The site on this IclR family transcriptional regulator from Streptomyces poses a problem of mixed chemistry. A leucine, two prolines and a tyrosine offer nonpolar surface, while a serine, a histidine, a lysine and two arginines bring groups that need either water or a polar partner.

The target sequence is: MGADHSQQCQSHTQHRTQDHGQKDSTPTLIGSVQRALRLLEAMNAEGGVTAKRLARLTGIPLPSVYHLLRTLSHEGYVLREGGSFRLSDDLPLAS

The starting design is a 92-residue minibinder: GPEEEAKAAILRSHLKMAKEQGLLPEDTAYMALDQIVEDGAAASRLIKVFAEKVPDKAGSFIKTYERIMKANPNDKAVQKIAQALIEALKKQ

Here is the predicted structure of the unmutated complex.
């Protein structure tokens, strides 16, 4: 495991957690934020993808996936197209 | 058959969880629609399950599915299944 350079320098991507500890969560992590990020990552990797597939890829229960997708869509990060969800072409990352 | 009943049980579980988590009608409506579209061989059974599970919010879901149809005018499966859901909800 590369340690101290790249994006995995020993302390950097720190935080973004690498998945070294499975279901154990640190006391400072907020689960709904982690799950929203996992959905964004899955949509980034897959392109347009169904909510059911997102639930399978992420392990998040389907109703929770829809709840999170509503929030992400409301905030402009996600588009629904037919039966699929994808990242918006115009991400609201610039103010 | 047994496969249809398994899918019905899954939808009931998802509707129960959606209610417990406070999902808005729009989110619940999309969730159910997507499950029914994907499980098309069981669609009639699942539409019936949905209509039976949400009778006290039927009007809200009817309006929601009408909006979903307007938002997805070119999606034949959405049009077909959402219309069927509206009709089932009106019969409750």

The binder's first helix lies against the target's Pro61 to Ser64. Its second helix reaches target Leu62, Pro63, Tyr66, Arg70 and Arg80, and the following loop meets target Lys52. All structures and outcomes here are computed, from predicted complexes judged at the interface, rather than measured. Each mutant is built on the running best, initially the starting design.

Changing aspartate 75 to leucine has a strongly unfavorable predicted effect on binding. The aspartate sits in a binder loop and only grazes target Gly82 and Gly83, yet the mutant cannot be placed reliably on the target. Such faint contacts do not explain so large a loss.

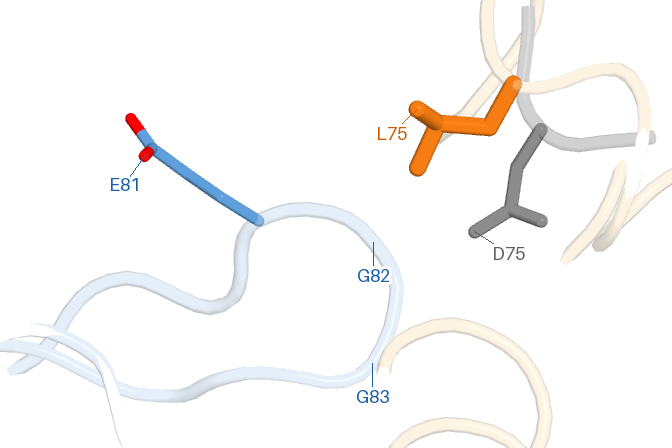
Aspartate 75 to leucine, overlaid on the earlier pose, with the old side chain gray, the new one orange, and target Glu81, Gly82 and Gly83 blue. These views use one predicted model apiece and draw its polar contacts as dashes; a bond that most other predictions lack is treated as absent in the text.

Histidine 14 to asparagine is likely a large improvement. In the binder's first helix, the histidine rests against target Leu62 and Pro63, whereas the asparagine only brushes them. Binder Glu38 also stops packing against target Lys52. Since less contact gives a better result, the ring may have been crowding this patch. This mutant becomes the running best.

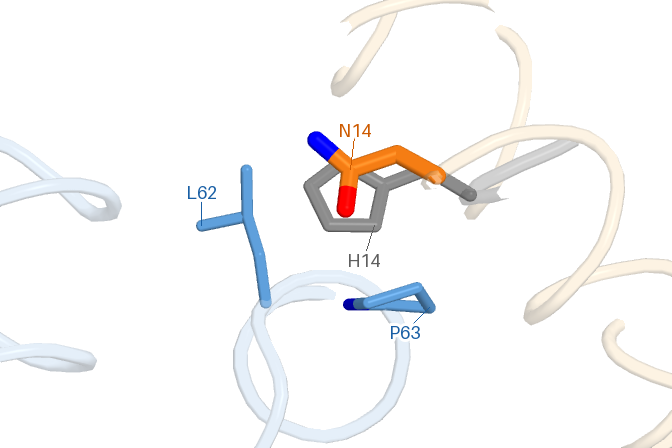
Histidine 14 to asparagine, beside target Leu62 and Pro63.

With methionine 31 changed to phenylalanine, the binder is predicted to fall far short of the running best. The methionine extends from the second helix to target Leu62, Pro63 and Tyr66, the nonpolar center of the site. Phenylalanine yields no dependable binding mode, perhaps because a rigid ring cannot follow a surface that a flexible chain can.

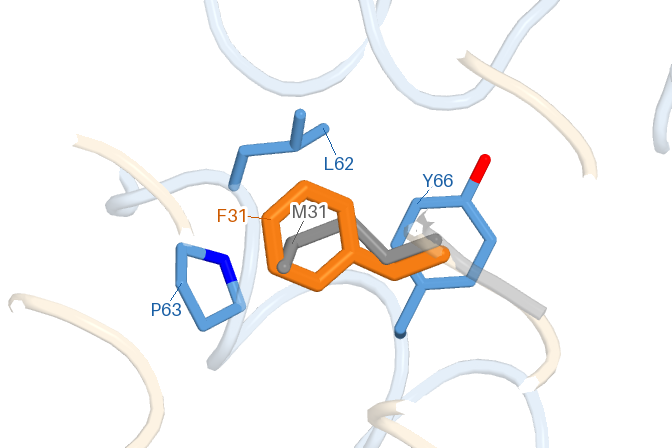
Methionine 31 to phenylalanine, overlaid on the earlier pose with target Leu62, Pro63 and Tyr66.

For aspartate 27 to asparagine, the computed verdict is severely detrimental. This second-helix aspartate touches target Tyr66, His67 and Arg70 and forms a salt bridge with the arginine. Asparagine has nearly the same shape but no charge, and the mutant's placement becomes uncertain, which suggests that the charge matters.

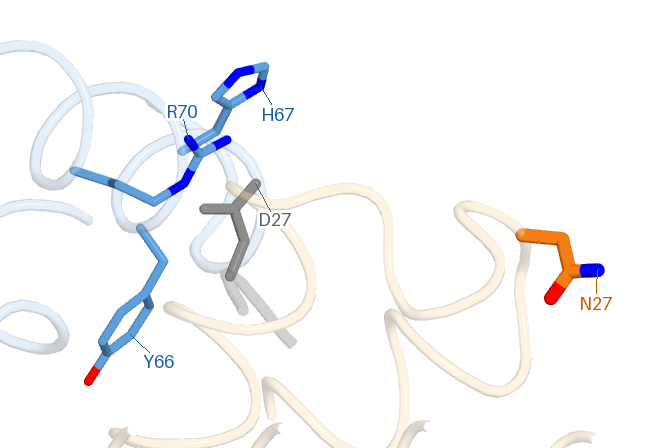
Aspartate 27 to asparagine, overlaid on the earlier pose with target Tyr66, His67 and Arg70.

Together, tyrosine 30 to asparagine and asparagine 72 to tyrosine have a very unfavorable modelled effect. Binder Tyr30, in the second helix, lies against target Tyr66 and Arg80, while the binder's loop residue Asn72 scarcely reaches that arginine. No convincing complex emerges. Losing the ring at position 30 is a plausible cause, but the two changes cannot be separated.

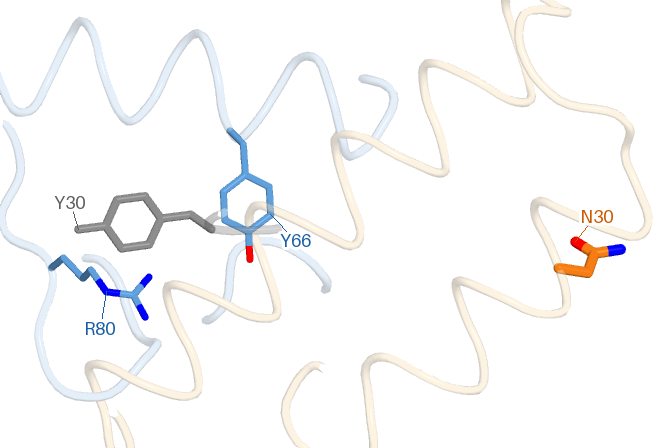
Tyrosine 30 to asparagine, overlaid on the earlier pose with target Tyr66 and Arg80.

Alanine 18 to isoleucine is likely a major setback. Both side chains touch target Pro63 from the binder's first helix, so the contacts leave the loss unexplained. There may be too little room here for a larger residue.

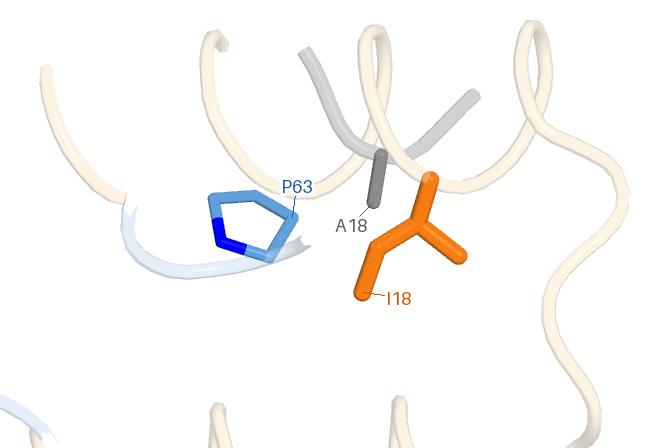
Alanine 18 to isoleucine, beside target Pro63.

The binder with glutamine 35 changed to leucine is predicted to outbind the running best. The glutamine, in the second helix, has no consistent partner on the target, but the leucine settles against target Leu62. Pairing two aliphatic side chains probably shields more nonpolar surface from water. The change is carried forward alongside binder Asn14.

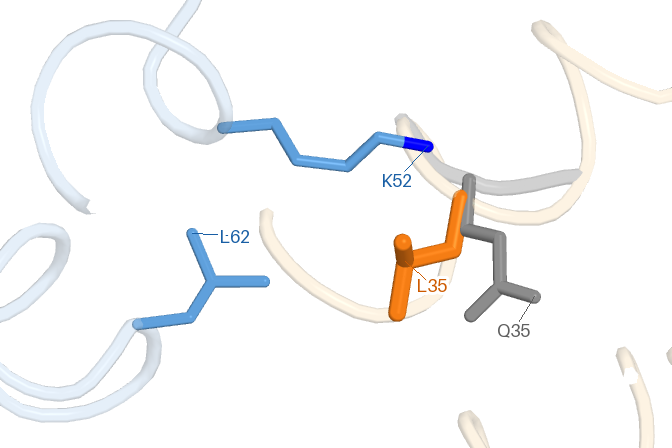
Glutamine 35 to leucine, with target Lys52 and Leu62.

Tyrosine 30 to tryptophan is judged detrimental in the prediction. The larger ring still meets target Tyr66 and Arg80, but binder Asp27 and Asp34 lose their packing against that tyrosine, as does binder Glu26 against target Arg70. The extra bulk may hold the second helix away from the surface.

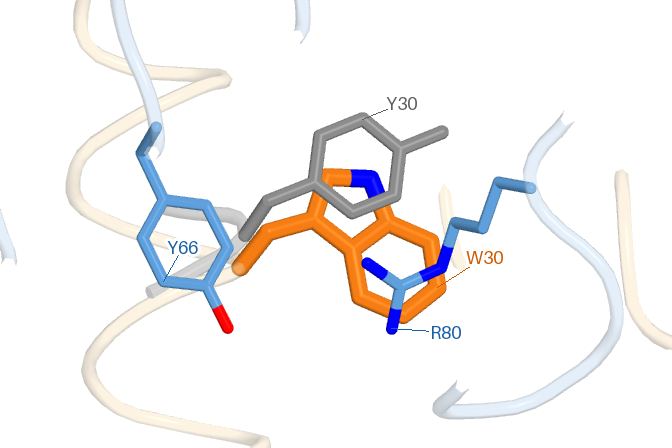
Tyrosine 30 to tryptophan, with target Tyr66 and Arg80.

The computed effect of leucine 24 to lysine combined with aspartate 27 to leucine is strongly unfavorable. Both original residues touch target Arg70. The new lysine, in the loop before the second helix, finds no lasting contact. The new leucine still touches the arginine but gives up the salt bridge and the contact with target Tyr66. The binder shifts, and its Glu26 also stops packing against the arginine. Removing an acid and adding a base beside a positive residue probably hurts, although neither change is tested alone.

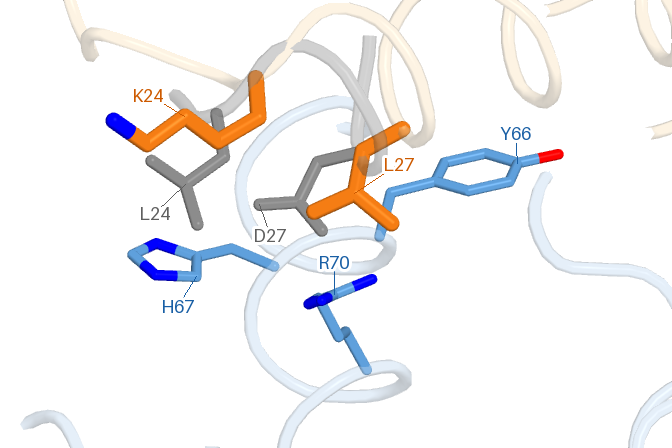
Aspartate 27 to leucine and leucine 24 to lysine, with target Tyr66, His67 and Arg70.

Asparagine 14 to leucine is expected to be a serious setback. In the running best, the asparagine sits against target Leu62 and Pro63. Leucine is similar in size and might seem suited to those neighbors, yet it leaves the complex poorly defined. Taken with the histidine result, this suggests a preference for a side chain that is both compact and polar.

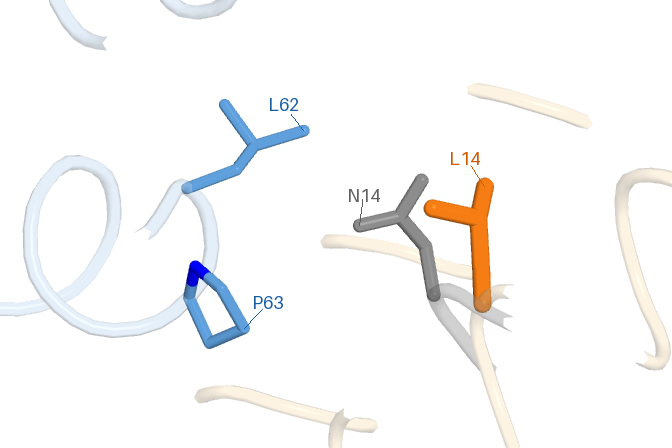
Asparagine 14 to leucine, beside target Leu62 and Pro63.

With glutamate 38 changed to aspartate, the binder roughly matches the running best in predicted binding. The shorter loop residue keeps the salt bridge to target Lys52 and also packs against it. Elsewhere, binder Glu26 trades packing for a salt bridge with target Arg70, while binder Asn14 and Ala18 lose contact with target Leu62 and Pro63, respectively. Either acid seems to serve, and the glutamate stays.

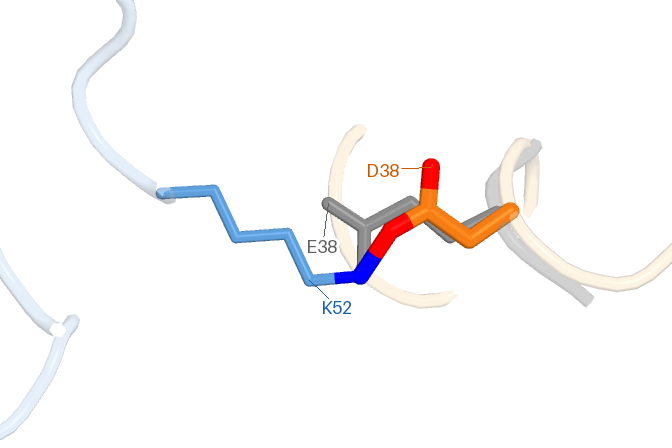
Glutamate 38 to aspartate at target Lys52, with the old binder overlaid on the new pose.

The modelled verdict on alanine 18 to methionine is sharply detrimental. Methionine touches target Pro63 just as alanine does, so again the contacts give no reason. With a flexible chain and a branched one both faring badly, size is the likeliest limit.

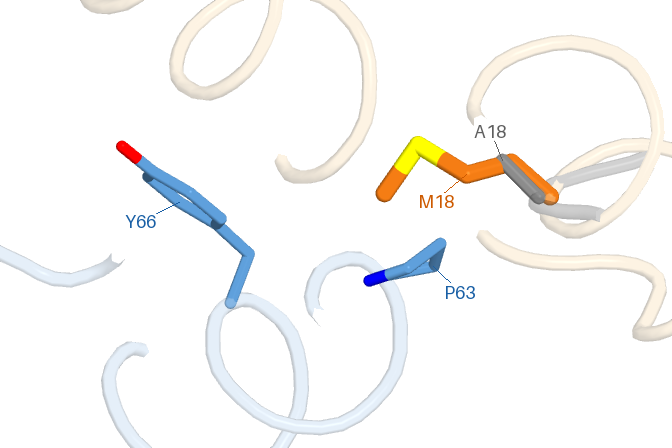
Alanine 18 to methionine, with target Pro63 and Tyr66.

Pairing glutamine 21 to aspartate with methionine 31 to glycine has a heavily unfavorable predicted effect. The first-helix glutamine hydrogen-bonds to target Ser64, and the methionine covers target Leu62, Pro63 and Tyr66. The mutant has no trustworthy docking arrangement. Glycine removes that cover and tends to loosen helices, while aspartate may be too short for the hydrogen bond, so either could be responsible.

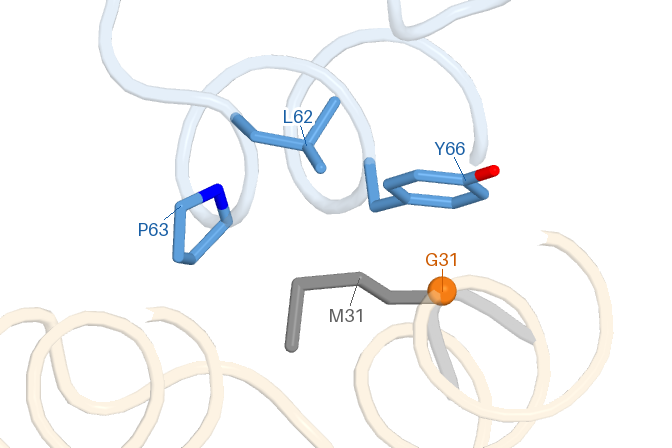
Methionine 31 to glycine, overlaid on the earlier pose with target Leu62, Pro63 and Tyr66.

Glutamine 21 to leucine together with alanine 84 to isoleucine is likely an improvement. Binder Leu21 exchanges the hydrogen bond for broader packing across target Pro63, Ser64 and His67. Position 84, in the binder's fifth helix, has no stable target contact before or after. Binder Glu26 moves from packing to a salt bridge with target Arg70, and binder Asn14 and Ala18 release target Leu62 and Pro63, respectively. The new packing could explain the gain, but an effect of the isoleucine on the binder's fold cannot be excluded. Both changes enter the running best.

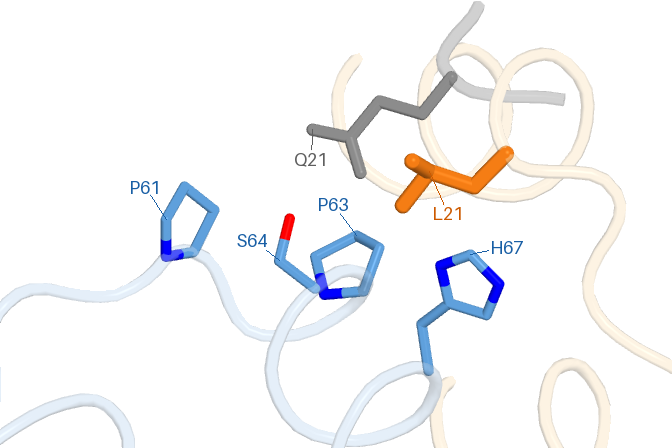
Glutamine 21 to leucine, with target Pro61, Pro63, Ser64 and His67.

The binder with aspartate 34 changed to methionine is computed to underperform the running best by a wide margin. From the second helix, the aspartate both touches target Tyr66 and hydrogen-bonds to it, whereas methionine keeps only the packing. The binder moves, and its Met17, Leu21 and Leu24 lose target Pro61, His67 and Arg70, respectively. The hydrogen bond may help hold the whole interface in register.

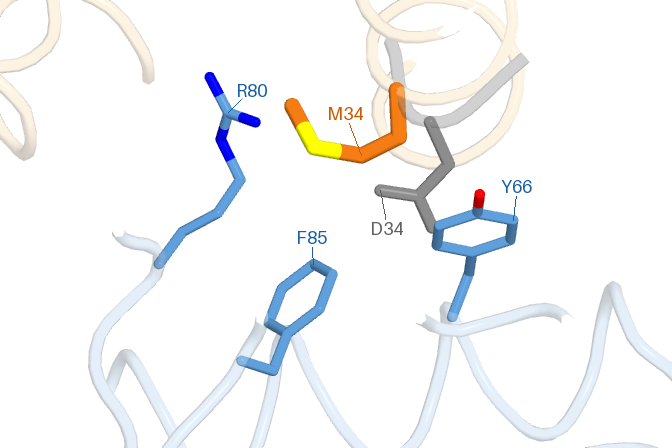
Aspartate 34 to methionine near target Tyr66, Arg80 and Phe85, with the old binder overlaid on the new pose.

For aspartate 34 to isoleucine, the predicted verdict is highly detrimental. The new side chain cannot hydrogen-bond to target Tyr66, and no reliable bound orientation is found. Two differently shaped nonpolar replacements now point to a need for a polar partner here.

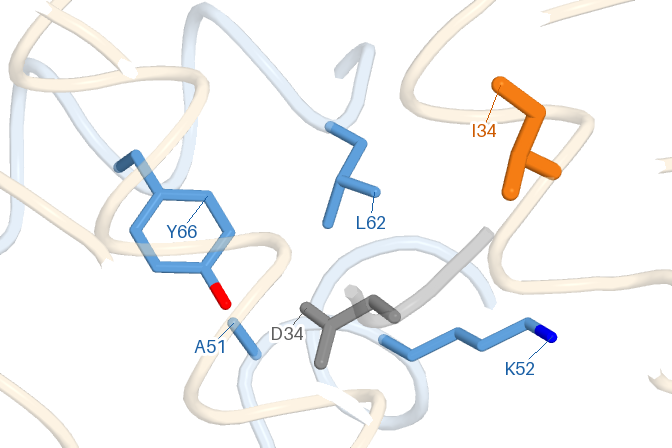
Aspartate 34 to isoleucine, overlaid on the earlier pose with target Ala51, Lys52, Leu62 and Tyr66.

The best design overall carries histidine 14 to asparagine, glutamine 21 to leucine, glutamine 35 to leucine and alanine 84 to isoleucine. It is predicted to bind far better than the starting design, and its interface is modelled with confidence.

Its sequence is: GPEEEAKAAILRSNLKMAKELGLLPEDTAYMALDLIVEDGAAASRLIKVFAEKVPDKAGSFIKTYERIMKANPNDKAVQKIAQILIEALKKQ

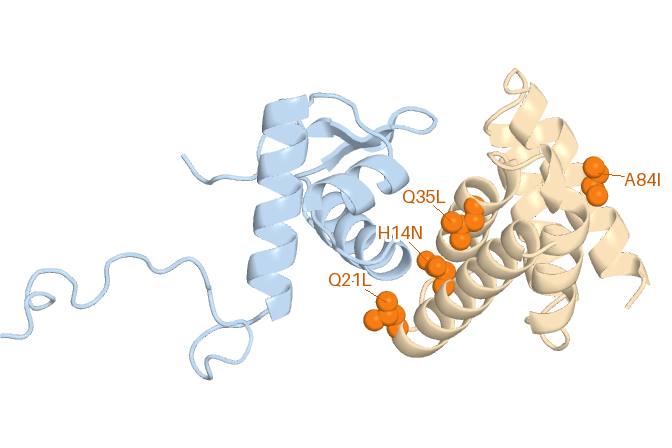
The final complex, with the target pale blue, the binder pale orange and the side chains that differ from the start as orange spheres.

The predictions favor a binder that covers the target's Pro61, Leu62 and Pro63 with nonpolar, nonaromatic side chains. Binder Met31 lies at the center, with Met17, Leu23 and Leu35 around it, plus Leu21, whose benefit is seen only together with Ile84. Near target Pro63, the preference is for small residues, with asparagine at binder position 14 and alanine at 18.

Around that patch, the models favor specific partners: binder Asp34 to hydrogen-bond with target Tyr66, binder Tyr30 to lie against target Tyr66 and Arg80, and either acid at binder position 38 for target Lys52. Binder Asp27 forms salt bridges with target Arg70 and Arg80 in the final complex, and binder Leu24 and Glu26 also engage the first of these. They disfavor extra bulk at binder positions 18 and 30, phenylalanine at 31, histidine or leucine at 14, loss of the charge at 27, and nonpolar replacements at 34. Leucine at binder position 75 is also best avoided, although that loop hardly meets the target.